Designing a nanobody against a DUF3211 domain protein

The target is a DUF3211 domain-containing protein from Acidianus: MIKEELLLYIKEGRKEDFLKKISSILPPSDDVSISLGKMGLYEYVIDRNGFSLIQMAEDEYLPYLSSNEKRIEFHQIPKTLIEKIDYVKVLEQLKSILEQFGGRDKKYSSLAKEVGELIEALRN

The starting nanobody, numbered sequentially along its chain, is: QVQLVESGGGLVQAGGSLRLSCAASGSTISDAVQGWYRQAPGKQRELVATIFSDGSTDYADSVKGRFTISRDNAKNTVYLQMNSLKPEDTAVYYCRHLSLLPRKYYDYWGQGTQVTVSS

Every structure and every effect on binding described here comes from a computer prediction, not a measurement.

What happens when the binder's CDR1 takes the swap V33W? The variant comes out far behind the starting design, our initial reference, in the prediction. Val33 rests against target Glu4, whereas Trp33 lies on target Leu8, and binder Leu98 loses its own contact with that leucine. Binder Arg96 also ends up near the like charge of target Lys11. The large ring probably crowds its neighbors.

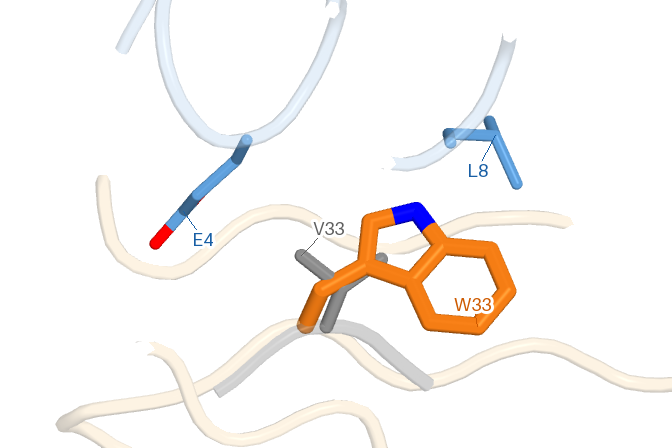
V33W beside target Glu4 and Leu8, with the old side chain in gray, the new one in orange and the target in blue. In every panel, a dashed line is a polar contact in that particular model; the text counts only contacts that most of the models share.

Starting again from the reference, how do S53H and D54V fare in CDR2? They bring a large predicted loss, with no reliable placement on the target. In the reference, Ser53 hydrogen-bonds to target Glu4 through both backbone and side chain, while Asp54 only grazes target Met1. Histidine may be too bulky to copy serine's bonds, but either swap could be responsible.

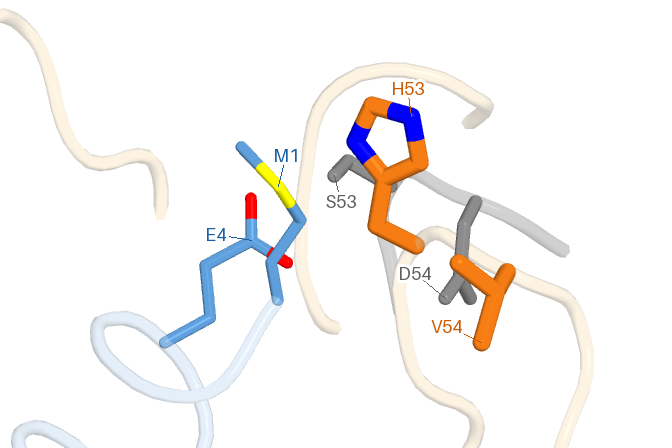
S53H and D54V near target Met1 and Glu4.

What does the CDR3 pair K104Y and Y105E do? It comes out behind in the prediction. Lys104 merely brushes target Ala121 and Asn124, and Tyr104 finds no lasting partner. Tyr105 lies against target Leu7, Lys11 and Leu122 and hydrogen-bonds to the lysine. Glu105 forms a salt bridge with Lys11 but abandons both leucines, which suggests that a charge pair is a poor substitute for covering nonpolar surface.

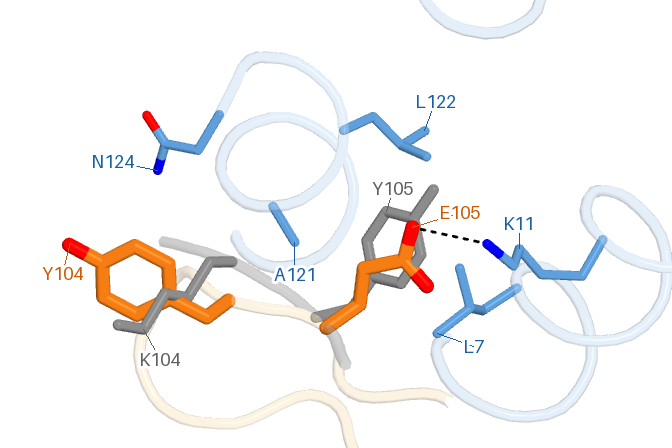
K104Y and Y105E with target Leu7, Lys11, Ala121, Leu122 and Asn124.

How does P102Q, also in CDR3, compare with the reference? The result is a predicted loss. Pro102 skims target Glu117, Glu120 and Ala121, and Gln102 holds no steady contact. Binder Leu100 and Arg103 actually gain contacts, with target Ala121 and Glu120 respectively, so the contacts do not readily explain the outcome.

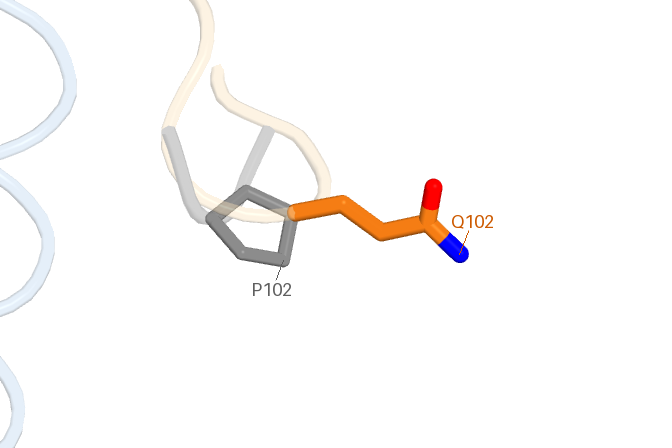
P102Q, with no target residue close enough to be drawn.

What follows from R96H, at the base of CDR3? This swap comes out ahead in the prediction and becomes the reference. Arg96 forms a salt bridge with target Glu12, while His96 has no stable partner on the target. Binder Leu47 now meets target Leu8 and Glu12, and binder Thr50 reaches Leu8. In exchange, binder Leu98 leaves Leu8, Tyr105 loses its hydrogen bond to target Lys11, and Asp107 stops packing against that lysine while keeping their salt bridge. The shorter side chain may let the framework settle against the target helix, repaying the lost bonds.

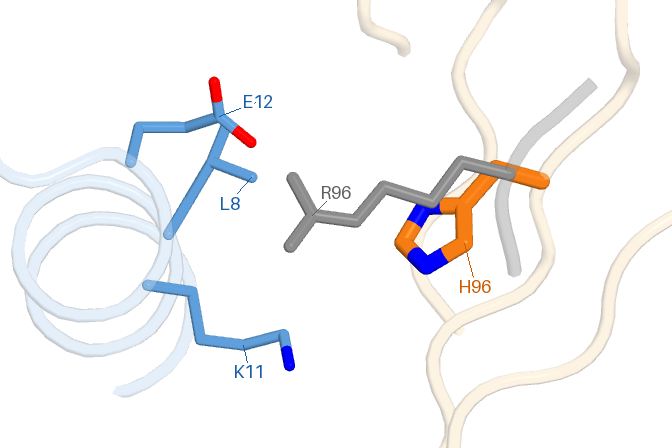
R96H with target Leu8, Lys11 and Glu12.

With His96 in place, how do the CDR3 swaps L101V and R103G perform? They yield a predicted gain, and both enter the reference. Val101 grazes target Ala121 just as Leu101 does. Gly103 keeps the hydrogen bond to target Asn124, since that bond uses the binder's backbone. The contacts leave the gain unexplained, although smaller side chains might help the loop fit.

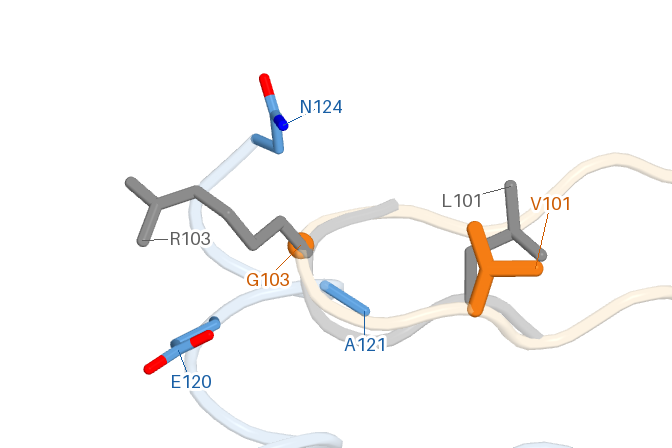
L101V and R103G near target Glu120, Ala121 and Asn124.

What comes of combining F52N in CDR2 with L98W, G103R and D107T in CDR3? The prediction puts this variant far behind, without a trustworthy binding position. In the reference, Phe52 covers target Glu4, Glu5 and Leu8, Leu98 lies on target Leu7 and Lys11, and Asp107 pairs with that lysine's charge. Removing a ring and a charge while enlarging Leu98 plausibly disrupts this face. Arg103 is a less obvious suspect, because earlier designs dock with it.

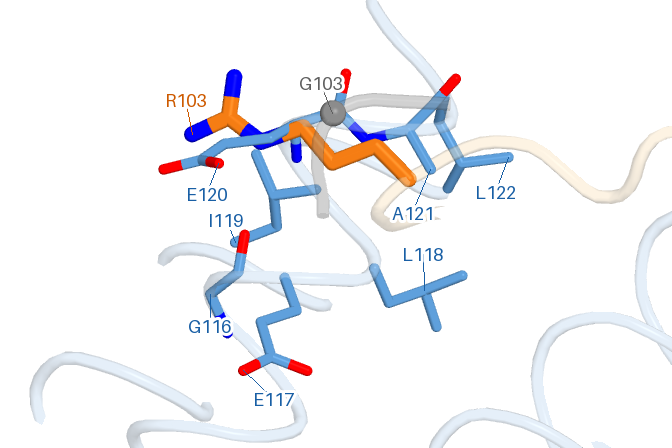
G103R, with the variant laid onto the earlier design's pose, beside target Glu117, Glu120 and Ala121.

How does the reference respond to S53P in CDR2 together with L98A, G103R and D107Q in CDR3? The predicted loss is large, and the docking is uncertain. Proline has neither the hydroxyl nor the backbone NH that serine can offer target Glu4. Alanine has little reach toward target Leu7 and Lys11, and glutamine cannot form a salt bridge. Any of these could contribute, and the effect of restoring Arg103 cannot be separated from them.

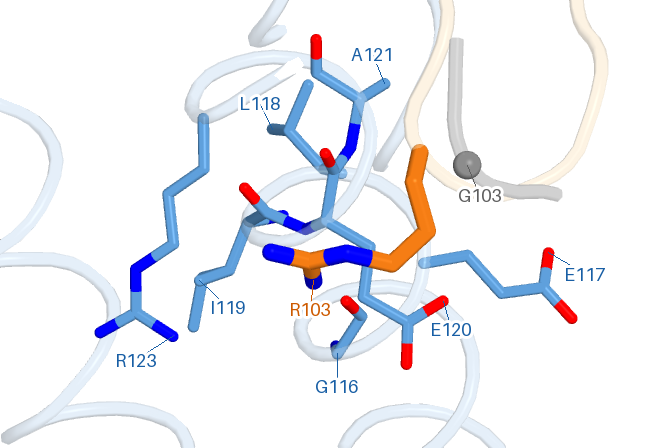
G103R in this variant, overlaid on the earlier design's pose, near target Glu117, Glu120 and Arg123.

What is the effect of F52Y in CDR2 with L98I, L100F and Y105L in CDR3? The combination falls far behind in the prediction. Tyr52 keeps the phenylalanine's partners. Ile98 retains target Lys11 but loses Leu7, while Leu105 keeps target Leu7 and Ala121 but loses Lys11. Phe100 extends beyond target Lys3 and Leu7 to Glu117, Leu118 and Ala121. Touching more of the target does not ensure a better fit, and the contacts single out no culprit.

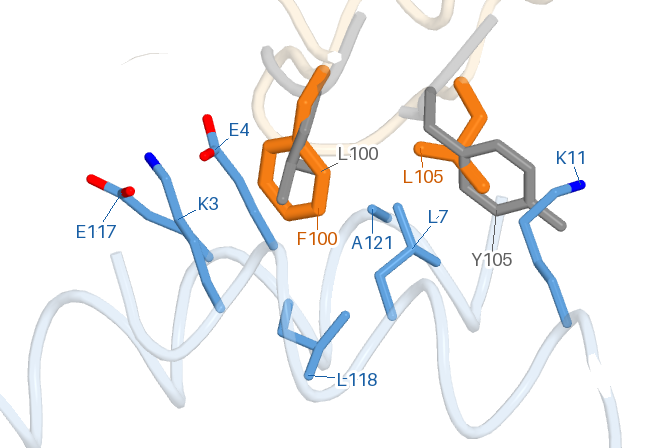
L100F and Y105L among target Lys3, Leu7, Lys11, Glu117, Leu118 and Ala121.

Where do F52Y and D54S in CDR2, plus G103A and D107P in CDR3, leave the design? They leave it far behind in the prediction, with no dependable arrangement of the complex. In the current reference, Asp54 hydrogen-bonds to the backbone of target Met1, which serine may not reach. Pro107 cannot pair with target Lys11 and may distort the loop. The added hydroxyl at 52 and methyl at 103 look milder, but neither is tested alone.

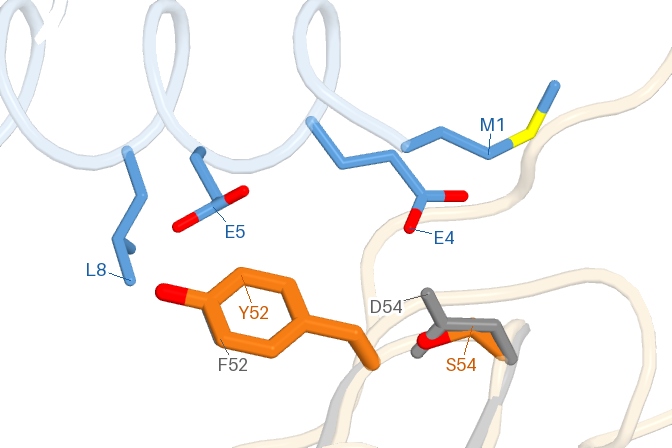
F52Y and D54S, laid onto the earlier design's pose, with target Met1, Glu4, Glu5 and Leu8.

What happens with V33P, T50P, L100M and G103Y, spread across the CDRs? Together they produce a large predicted loss. Pro33 still touches target Glu4, and Pro50 still touches target Leu8. Met100 adds target Leu118 to Lys3 and Leu7, and Tyr103 adds target Glu117 and Glu120 while keeping the backbone bond to Asn124. Binder Asp54 loses its bond to target Met1. These contacts hardly account for so large a drop, though the prolines may strain the nanobody's strands.

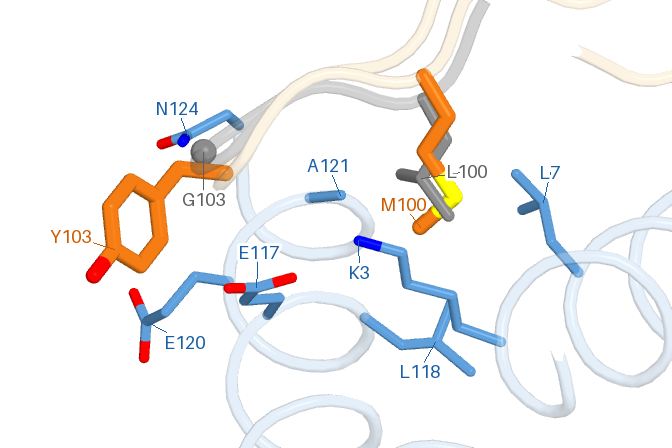
L100M and G103Y with target Lys3, Leu7, Glu117, Leu118, Glu120 and Asn124.

How does D58P in CDR2 fare alone? It comes out behind in the prediction. Asp58 forms a salt bridge with target Arg14, whereas Pro58 has no lasting contact. Binder Leu47 also loses target Glu12 and Thr50 loses target Leu8, although binder Asp107 regains packing on target Lys11. This edge of the interface seems to benefit from a polar side chain that reaches the arginine, and proline may also disturb the backbone.

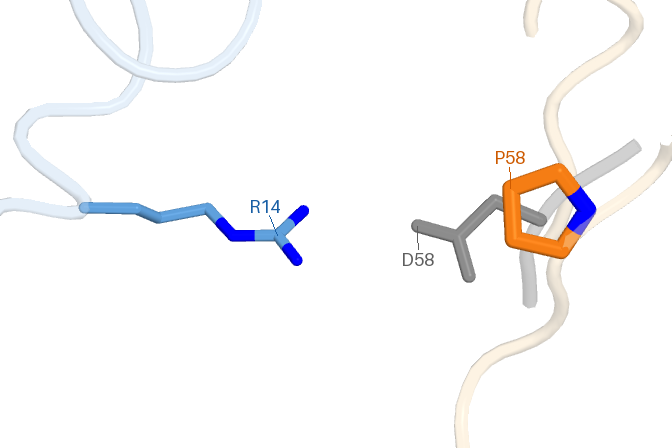
D58P beside target Arg14.

What about D58Q in CDR2 with L100I, P102Y and Y105I in CDR3? This round delivers a predicted gain, and all four swaps join the reference. Gln58 trades the salt bridge for hydrogen bonds to target Tyr9 and Arg14. Ile100 keeps target Lys3 and Leu7, adds Glu117 and Leu118, and bonds through its backbone to Lys3 and Glu4. Tyr102 makes a backbone hydrogen bond to target Glu117, where proline has no steady contact. Ile105 retains target Leu7 and Ala121 while releasing Lys11.

Elsewhere, binder Leu98 regains target Leu8 as Leu47 leaves it. Binder Phe52 stops packing on target Glu4, and Ser53 gives up its backbone bond to that residue while gaining a bond to the backbone of target Met1. CDR3 appears to sit better between the target's two terminal helices, but no single swap can take the credit.

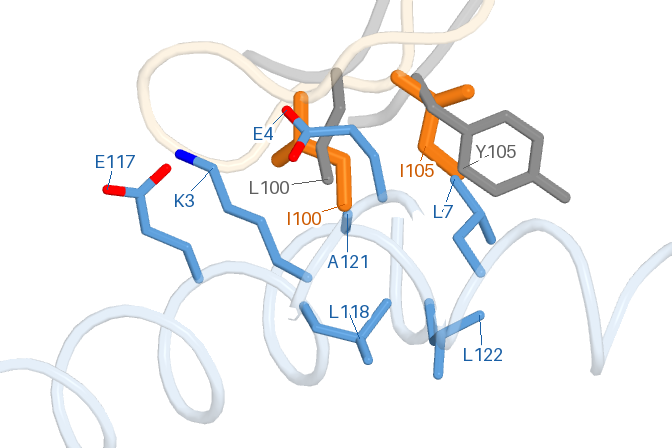
L100I and Y105I among target Lys3, Glu4, Leu7, Glu117, Leu118 and Ala121.

Against this reference, what do V33R in CDR1 and Y102N in CDR3 do? A large predicted loss follows, and the binder has no convincing position. Val33 sits against target Glu4, and Tyr102 bonds through its backbone to target Glu117. Arginine might seem a natural partner for Glu4, yet it may be too bulky here, as tryptophan appears to be. The swap at 102 could also contribute.

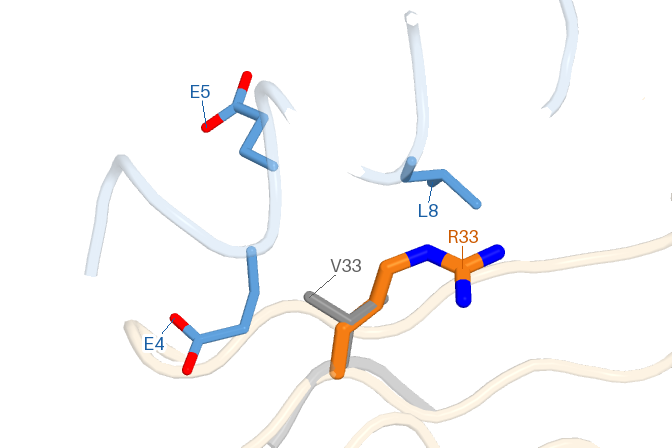
V33R, laid onto the earlier design's pose, near target Glu4, Glu5 and Leu8.

How does D31L in CDR1 fare alongside L98Y, G103A and D107G in CDR3? The variant comes out behind in the prediction. Position 31 only grazes target Glu4 either way. Tyr98 keeps target Leu7 and bonds to the Glu4 backbone, but gives up Leu8 and Lys11. Ala103 touches target Glu120 and bonds through its backbone to Asn124, replacing glycine's backbone bond with Ala121. Gly107 loses the salt bridge to Lys11. Binder Leu47, Phe52 and Ser53 revert to earlier contacts, and Ile100 loses its backbone bonds to target Lys3 and Glu4, suggesting that the previous fit is partly undone.

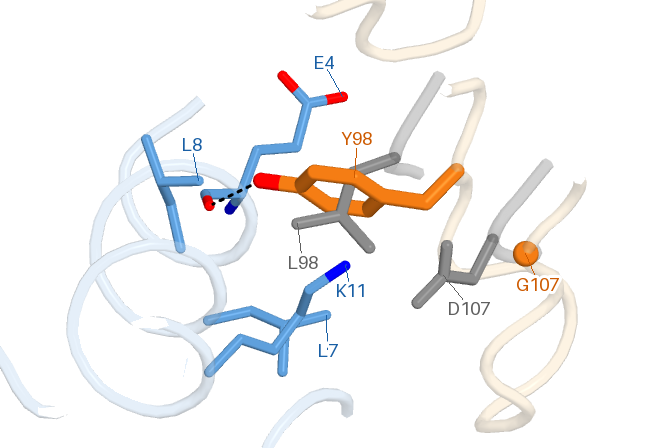
L98Y and D107G with target Glu4, Leu7, Leu8 and Lys11.

The best design overall carries D58Q, R96H, L100I, L101V, P102Y, R103G and Y105I. It comes out far ahead of the start in the prediction, with a confidently modelled interface.

Its sequence is: QVQLVESGGGLVQAGGSLRLSCAASGSTISDAVQGWYRQAPGKQRELVATIFSDGSTQYADSVKGRFTISRDNAKNTVYLQMNSLKPEDTAVYYCHHLSIVYGKIYDYWGQGTQVTVSS

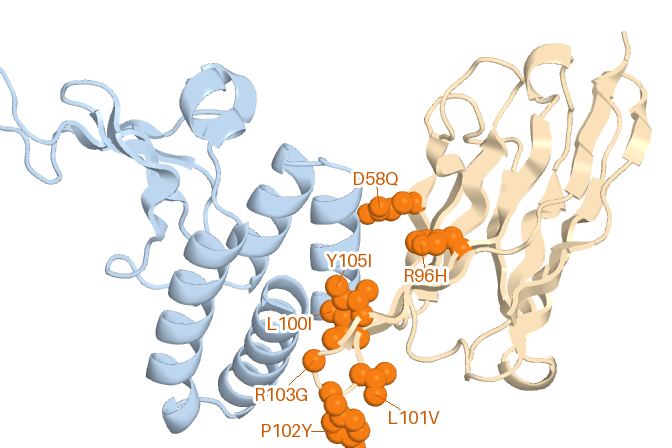
The whole final complex, with the target in pale blue, the binder in pale orange and side chains that differ from the start as orange spheres.

For this target, the predictions favor nonpolar side chains over Leu7, Leu8, Leu118 and Ala121. The binder supplies them through Phe52, Leu98, Ile100 and Ile105, with a compact Val33 against target Glu4. Polar groups surround this core: binder Tyr37 bonds to target Glu12, Ser53 to the Met1 backbone and Gln58 to Tyr9 and Arg14, while Asp107 pairs with Lys11. The binder's backbone at 100, 102 and 103 ties CDR3 to both target helices, and histidine is preferred to arginine at 96 despite the lost salt bridge.

The predictions disfavor bulk at binder position 33, glutamine at 102 and proline at 58. Variants that put glutamate at 105, introduce proline elsewhere, or replace Phe52, Ser53, Leu98 or Asp107 also fall behind, although those swaps always come with others, so each is a weaker warning.